# Fitting a nanobody to a charged surface on a tail assembly chaperone

A surface that mixes acids, bases and hydrophobic side chains poses an awkward chemical problem. A binder must cover the greasy parts while offering partners to the charges it draws out of water, and a side chain that attracts one residue may repel its neighbor. Our target, a tail assembly chaperone from Idiomarinaceae (possibly one domain of it), presents such a surface across helices, strands and loops.

The target sequence: MGFKFKRVNEITWPVTADVPQDGGKTEKHDFFCRFRYITRSEFNRLQALGEEALMRHVIVGVGETKEDIDTTEKTIREVTEVPYYTSAIYQAFLKVLIGAEAKN

The starting binder, a 117-residue nanobody: QVQLQESGGGLVQAGGSLRLSCKASGILSEMNTLTWYRQAPGKERELVALIFIDNRAKTVDSVKGRFTISRDNVQNTVYLEMNNLKPEDTAVYYCNAYLRDESVDYWGQGTQVTVSS

Predicted structure:
């Protein structure tokens, strides 16, 4: 009886940031971000408060591997202050929200 | 484990003010996000204001300029100053603390705010 949701409270997702380099090129930085689950209505409210509020609420941590996620407040703050990392994480988070696969 | 207890609710006339308090049994300075929610009868619980561990605060547009969230890490208490209250602010107000290292939200029991017209 009733619909049974398949839901995880946290998910670790791959992220690729394009890090600017001198001379107008970018270098890819592949890493992992762990996100907490939020509903569509929570997403809409947080997004209306601004991208910083949304990102700081949903990012559990980041790491070079999915096994070594750094959850410290210092790291989260540093990442959310860097636009090319925040942009990449935001795009990855949107894929998590809609259930898109991480690969191309 | 963190316990949260709200207080300061009550009955107030429109245009009045209240200050809600949320006392935490844990160390408030270790809580990554502190949030006030409210739930009116027959409505979904909604976010009203939040404050991050570095004291950056945000409030939703419907209460902007009227409500202010703050925290006192010495007394382990988060506050919601509510001014120019309106009947539509009538709700049960809940305190929430998010601890990233535990991946958990803690909730208080709520305090009733009733604004008479």
């Amino acid at each position: 009886m009733g619909f049974k949701f398949k839901r995880v409270n946290e998910i670790t997702w791959p992220v690729t940031a394009d890090v600017p380099q001198d001379g107008g090129k970018t270098e890819k930085h592949d890493f992992f971000c762990r996100f907490r689950y939020i509903t569509r209505s929570e997403f809409n409210r947080l997004q209306a408060l601004g991208e910083e509020a949304l990102m700081r609420h949903v990012i559990v941590g980041v790491g070079e591997t999915k096994e070594d996620i750094d959850t410290t407040e210092k790291t989260i703050r540093e990442v959310t202050e860097v636009p090319y990392y925040t942009s990449a994480i935001y795009q990855a988070f949107l894929k998590v929200l809609i259930g898109a696969e991480a690969k191309n | 484990q963190v316990q949260l207890q709200e207080s300061g609710g009550g009955l107030v006339q429109a245009g009045g003010s209240l200050r809600l308090s949320c006392k935490a049994s844990g160390i408030l300075s270790e809580m990554n996000t502190l949030t006030w929610y409210r739930q009116a009868p027959g409505k979904e619980r909604e976010l009203v204001a939040l404050i991050f561990i570095d004291n950056r605060a945000k409030t939703v547009d419907s209460v902007k300029g009227r409500f202010t969230i703050s925290r006192d890490n010495v007394q382990n208490t988060v506050y919601l100053e509510m001014n120019n209250l309106k009947p539509e602010d009538t709700a049960v107000y809940y305190c929430n603390a998010y601890l990233r290292d535990e991946s958990v939200d803690y909730w208080g029991q709520g305090t009733q705010v009733t604004v008479s017209s």

All structures and binding effects here are computed, not measured. Numbering runs sequentially along each chain rather than following an antibody scheme. A script chooses the edits, always in the binder, and each variant is built on the running best and compared with it.

## CDR3 and the charged side of CDR2

What happens when Y98A trims an aromatic ring from CDR3?

Result: Predicted binding is reduced. The binder's Tyr98 rests against target Arg36, and with alanine there is no reliable docked structure. A flat ring suits arginine's flat, charged tip, and a methyl group probably cannot replace it.

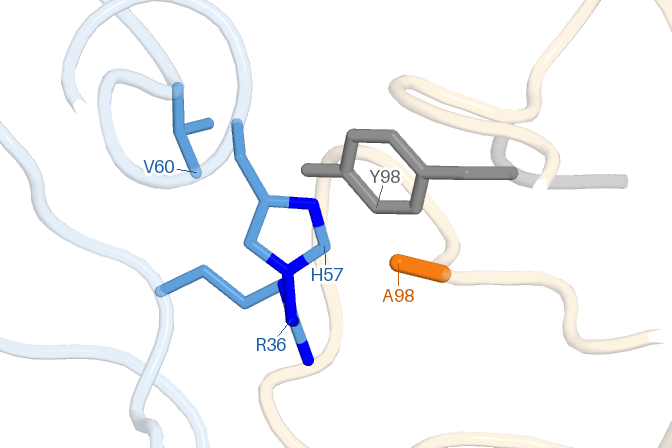
Y98A near target Arg36, His57 and Val60, with the old side chain gray, the new one orange and target residues blue. Only one of the repeated predictions is pictured each time, with dashes for its possible hydrogen bonds; some don't hold up in repeat predictions, and the text doesn't count them.

How does R56W in CDR2 fare together with Y98D?

Result: The pair is predicted to weaken binding. The binder's Arg56 forms salt bridges with target Glu52 and Glu81, which neutral tryptophan cannot make. Asp98 could in principle pair with target Arg36, but it gives up the ring. The complex becomes uncertain, and either edit could be responsible.

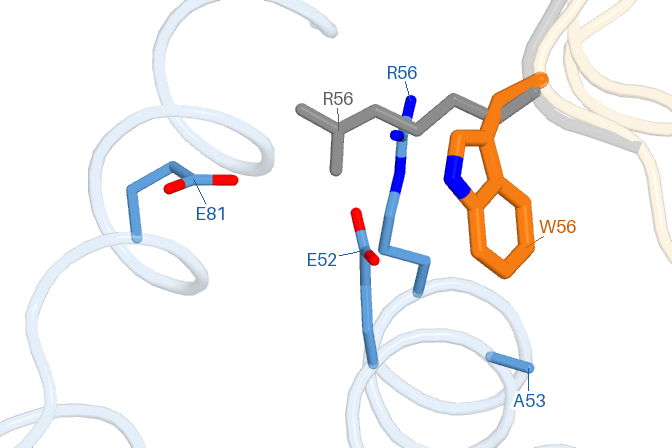
R56W laid onto the earlier pose, near target Glu52, Arg56 and Glu81.

What about Y98R with D101E, both in CDR3?

Result: The calculation disfavors this variant and finds no convincing placement for it. Arg98 would bring a positive charge toward target Arg36, while Glu101 lengthens a side chain that hydrogen-bonds to target Thr71. Repulsion is plausible, though the two effects cannot be separated.

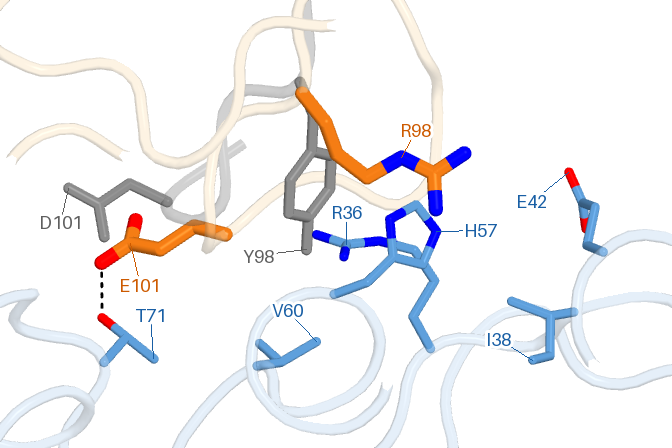
Y98R and D101E near target Arg36, Val60 and Thr71.

What do R56K in CDR2 and S103R in CDR3 do together?

Result: Predicted binding is improved, and both edits enter the running best. The binder's Lys56 keeps the salt bridge to target Glu52, though not to Glu81 in this model, and still sits near the like charge of target Arg56. Where Ser103 hydrogen-bonds to target Glu10, Arg103 forms a salt bridge and also reaches target Val60, despite the nearby positive charge of target Arg34. Either edit may supply the gain.

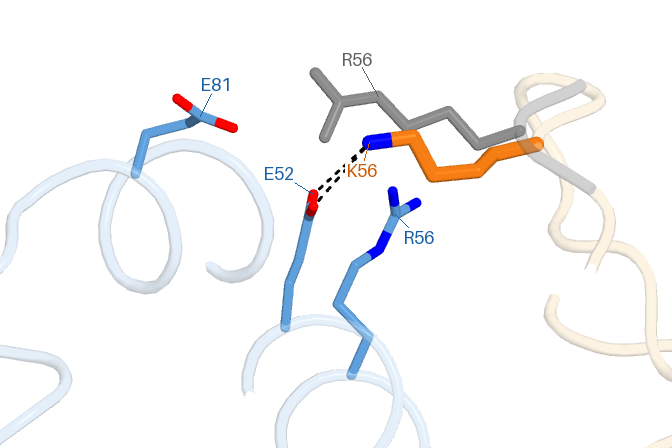
R56K near target Glu52, Arg56 and Glu81.

## Hydrophobic contacts and the acids facing target arginines

How does the interface respond to L50H in CDR2?

Result: Predicted binding is sharply reduced. The binder's Leu50 only grazes target Leu46 and His57, yet histidine leaves no dependable model of the complex. Such light contacts explain little, although a polar ring may sit poorly beside the target's leucines.

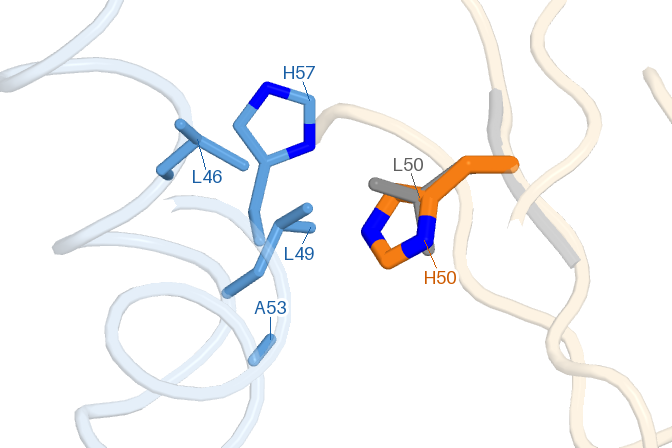
L50H laid onto the earlier pose, near target Leu46, Leu49 and His57.

What does Y98V do?

Result: It is predicted to be very damaging. Valine is hydrophobic but short and branched, and the binder no longer docks convincingly. As with alanine, the likely problem is the missing ring against target Arg36.

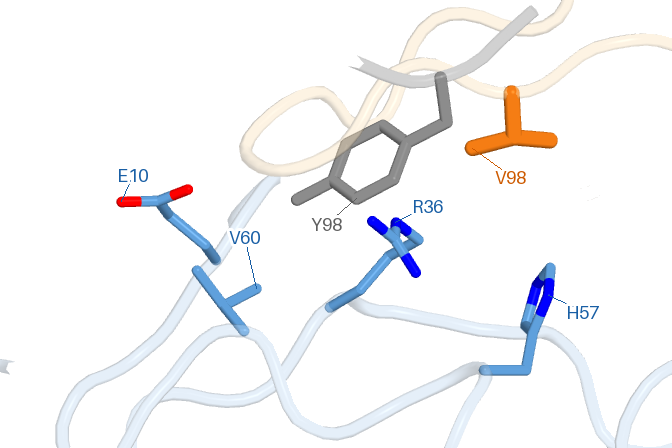
Y98V near target Arg36, His57 and Val60.

What follows from D54S in CDR2 plus D105E in CDR3?

Result: The calculation strongly disfavors the pair. The binder's Asp54 forms a salt bridge with target Arg56 and lies against target Arg77, while Asp105 pairs with target Arg36. Serine removes one charge and glutamate pushes the other outward. Either change could explain why no trustworthy complex emerges.

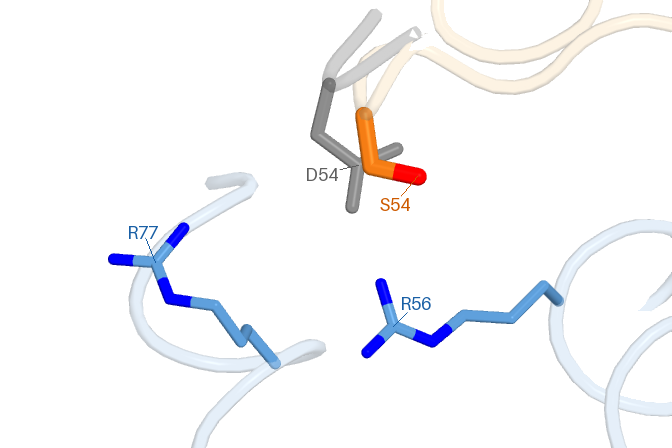
D54S near target Arg56 and Arg77.

How do L50F, K56Y and Y98R fare in combination?

Result: They are predicted to weaken binding greatly, and the binder's placement becomes uncertain. The variant adds bulk near target Leu46, removes the charge that pairs with target Glu52, and trades the ring on target Arg36 for a like charge. No single edit can be blamed.

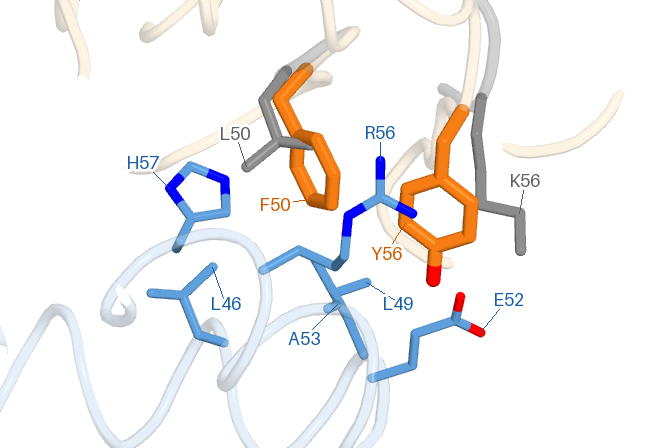
K56Y and L50F near target Leu46, Leu49, Glu52 and Arg56.

## CDR1 and the target's helices

What happens when N32G removes a CDR1 side chain?

Result: The edit is predicted to be advantageous and joins the running best. The binder's Asn32 hydrogen-bonds to target Glu73, and Gly32 does so through its backbone. The binder's Arg100 also gains a hydrogen bond to the backbone of target Arg56. Glycine may let the loops settle slightly differently.

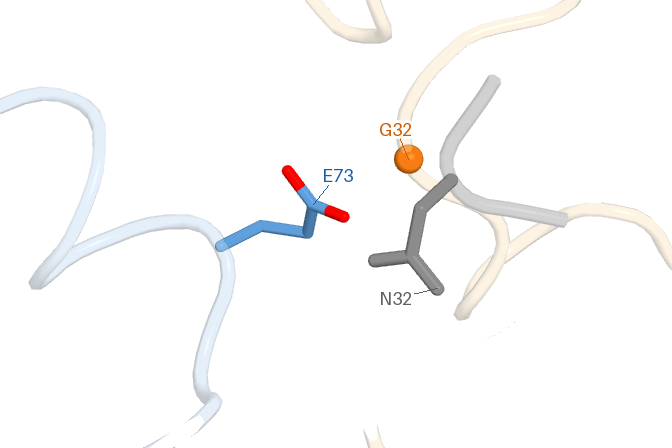
N32G beside target Glu73.

What does K58F do in CDR2?

Result: Predicted binding is greatly reduced. The binder's Lys58 lies against target Leu49, whereas Phe58 contacts target Leu46, Leu49, Ala53 and His57, with the nanobody docked differently. The ring suits these mostly hydrophobic neighbors, so its local contacts do not explain the loss. The altered docking may matter more.

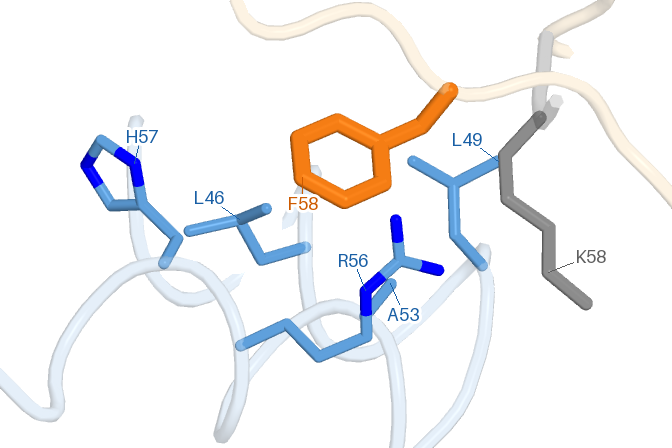
K58F near target Leu46, Leu49, Ala53 and His57.

How about F52R in CDR2 with R103K in CDR3?

Result: This variant is predicted to be highly damaging and yields no credible complex. The binder's Phe52 covers target Ala53 and Arg56, so arginine there would set like charges together. Lys103 keeps its charge but may not reproduce the contacts of Arg103 with target Glu10, Arg34 and Val60. The first edit is the more obvious suspect, but it is not tested alone.

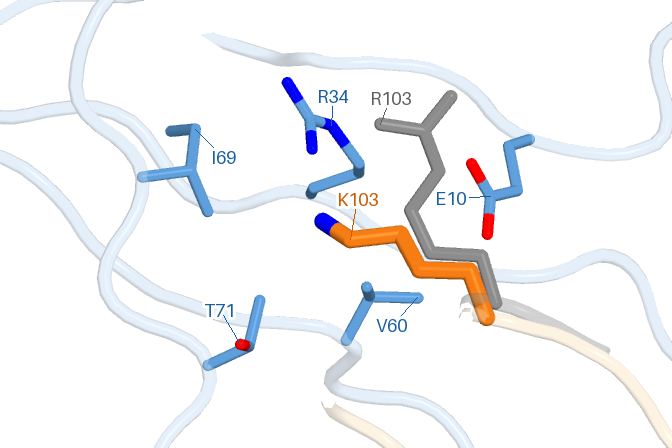
R103K laid onto the earlier pose, near target Glu10, Arg34 and Val60.

What is the effect of I53K in CDR2 with Y98L?

Result: The calculation strongly disfavors it. The binder's Ile53 sits against target Glu73, where lysine might seem a natural partner, but no reliable structure supports that pairing. Leu98 also removes the ring from target Arg36, so the lysine cannot be judged separately.

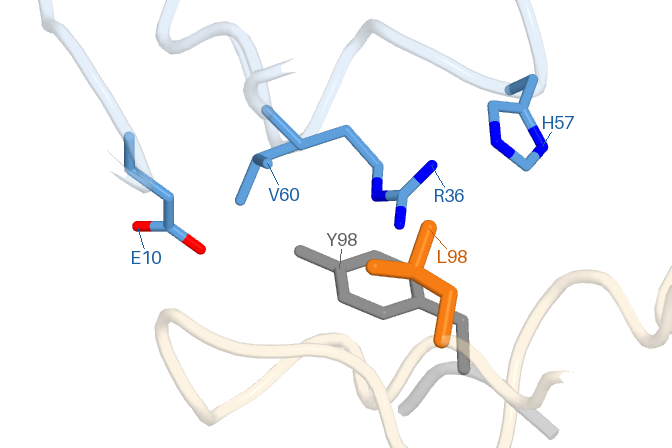
Y98L near target Arg36, His57 and Val60.

## Position 58 and the tip of CDR3

What happens with K58F, Y98L and E102G together?

Result: Predicted binding is much reduced, with no clear docking arrangement. The binder's Glu102 has no lasting target contact to lose, but the other edits disturb the contacts with target Leu49 and Arg36. K58F alone is already disfavored on this running best, and losing Tyr98 may compound the problem.

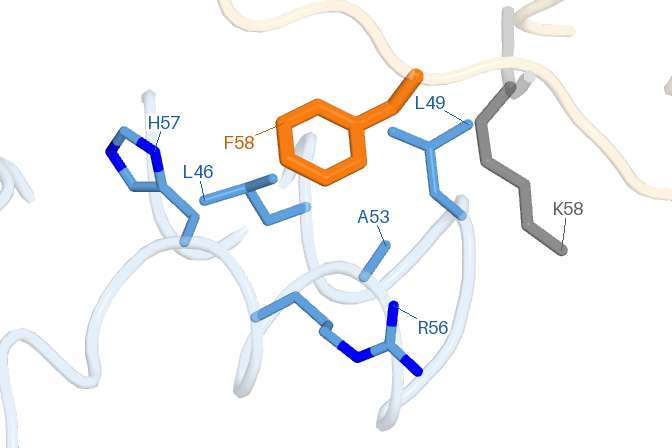
K58F near target Leu46, Leu49, Ala53 and His57.

And what about K58F paired with D101R?

Result: The pair is predicted to strengthen binding and becomes the running best. The binder's Phe58 keeps the contact with target Leu49 and adds target Ala53, a good match for a hydrophobic ring. Asp101 only brushes target Thr71, and Arg101 just brushes target Thr71 and Thr72. Since D101R is all that separates this variant from K58F alone, it makes the difference in this background, although its faint contacts do not show why.

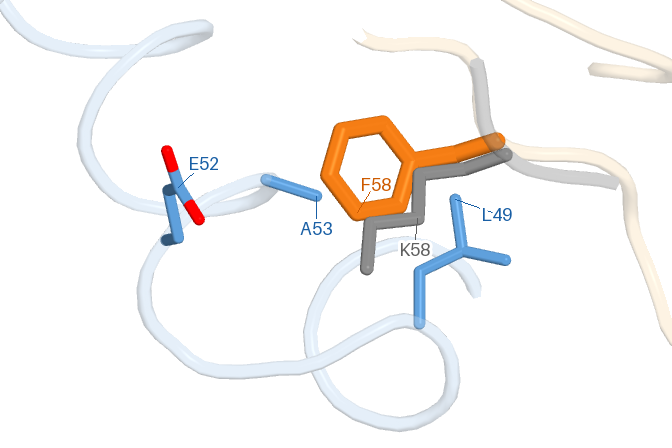
K58F near target Leu49, Glu52 and Ala53.

What do G32N and R101D do when they restore the starting residues?

Result: They are predicted to weaken binding severely, and the nanobody docks in another way. The binder's position 32 moves from a light contact with target Glu73 to one with target Glu42. Position 101 leaves target Thr71 and Thr72 to form a salt bridge with target Arg7. Every variant combining Phe58 with Asp101 has been disfavored, which suggests that these positions are coupled.

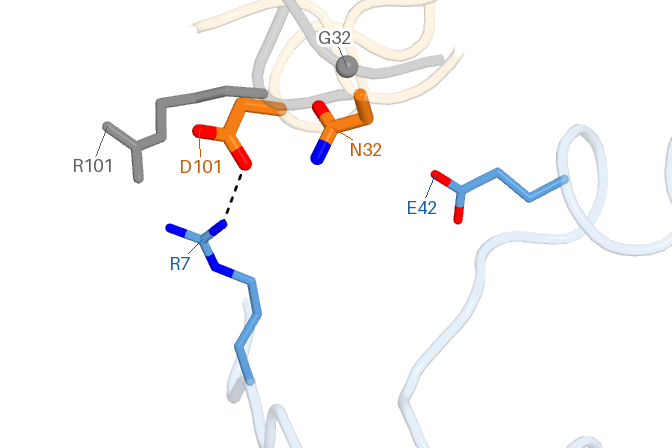
R101D and G32N near target Arg7 and Glu42, with the old binder laid onto the new pose.

## CDR3 and the flanking loops

How do the CDR3 edits L99R, E102G and R103S fare?

Result: The calculation favors them, and all three pass into the running best. Binder positions 99 and 102 make no persistent target contact before or after. Ser103 returns to a hydrogen bond with target Glu10, giving up the salt bridge and the contacts with target Val60 and Arg34. The binder's Glu46 also loses its salt bridge to target Arg45, and Arg100 its contact with target Thr71. These losses do not explain a gain. Relief of repulsion near target Arg34 or a change in loop shape might.

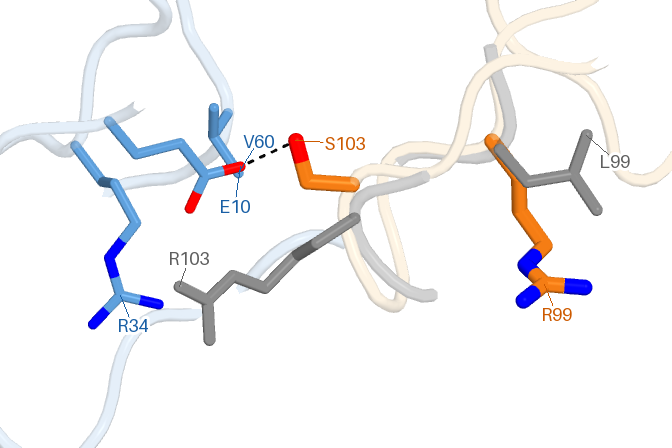
R103S and L99R, with target Glu10, Arg34 and Val60.

What if Y98G and R101Y move the tyrosine along the loop?

Result: The move is predicted to be very damaging, and the binder shifts. Gly98 loses touch with target Arg36, while Tyr101 settles against target Val60 and Thr71. The binder's Thr33 gains a hydrogen bond to target His57, and its Leu47 meets target Arg45. However, the binder's Arg100 loses its hydrogen bonds to the backbone of target Arg56 and Ile59. The new contacts apparently cannot compensate.

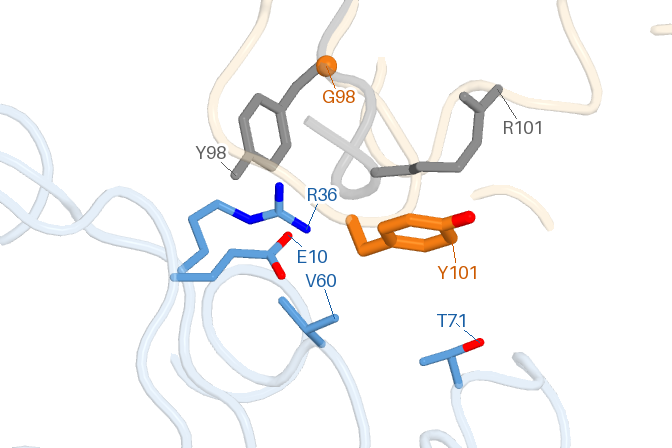
R101Y and Y98G near target Arg36, Val60 and Thr71, with the old binder laid onto the new pose.

What about G32N with A57G in CDR2?

Result: Predicted binding is essentially unchanged, so the running best stays. Asn32 hydrogen-bonds to target Glu73 in place of the glycine backbone, and binder position 57 has no stable target contact either way. The binder's Leu50 and Phe58 pick up target Leu49 and Glu52, respectively, while Arg100 stops packing against target Glu73. Glycine's earlier advantage at position 32 seems to depend on context.

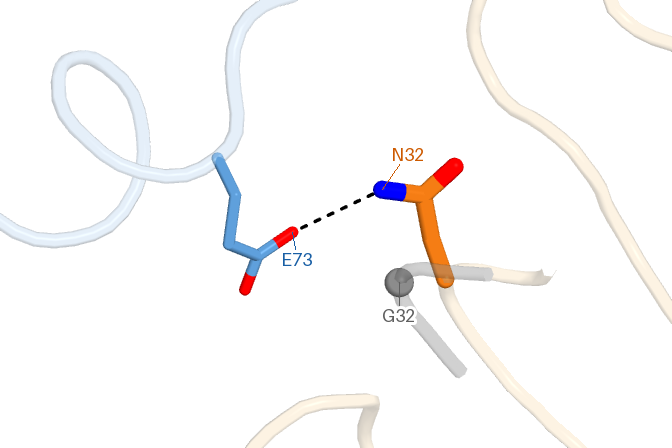
G32N beside target Glu73.

## The whole interface

The best design overall carries N32G, R56K, K58F, L99R, D101R and E102G. Its predicted binding is much improved over the start, and its interface is modelled with confidence.

Its sequence: QVQLQESGGGLVQAGGSLRLSCKASGILSEMGTLTWYRQAPGKERELVALIFIDNKAFTVDSVKGRFTISRDNVQNTVYLEMNNLKPEDTAVYYCNAYRRRGSVDYWGQGTQVTVSS

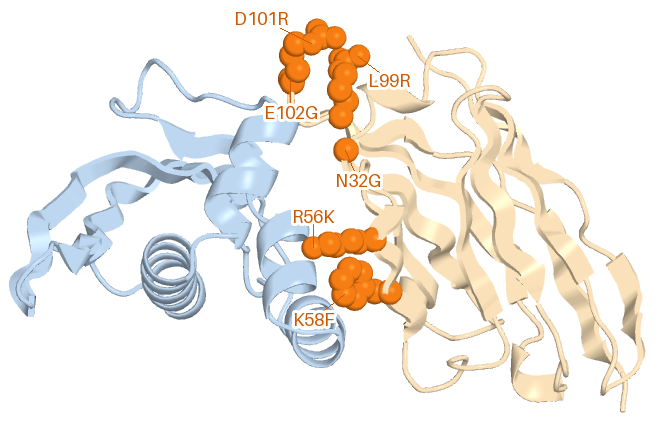
The final complex, with the target pale blue, the binder pale orange and side chains that differ from the start as orange spheres.

In CDR3, the predictions favor tyrosine at position 98 against target Arg36, with Asp105 supplying the opposite charge. Every variant lacking Tyr98 is disfavored, although no other aromatic residue is tried there. The binder's Arg100, never edited, appears to be an anchor: it pairs with target Glu73, bonds to the backbone of target Arg56 and Ile59, and lies against target Val60 and Ile76. Serine at 103 is enough to engage target Glu10.

In CDR2, the favored pattern puts Phe52 over target Ala53 and Arg56, an acid at 54 facing target Arg56, and a positive side chain at 56 reaching target Glu52 and Glu81. The evidence for these choices comes from contacts and combined edits. Phe58 suits target Leu49 and Ala53 when accompanied by Arg101, and in CDR1 either glycine or asparagine at 32 can bond to target Glu73.

The predictions argue against removing the ring at 98, placing histidine at 50, or combining Phe58 with Asp101. They also give little support to extra contacts that come at the price of moving the binder.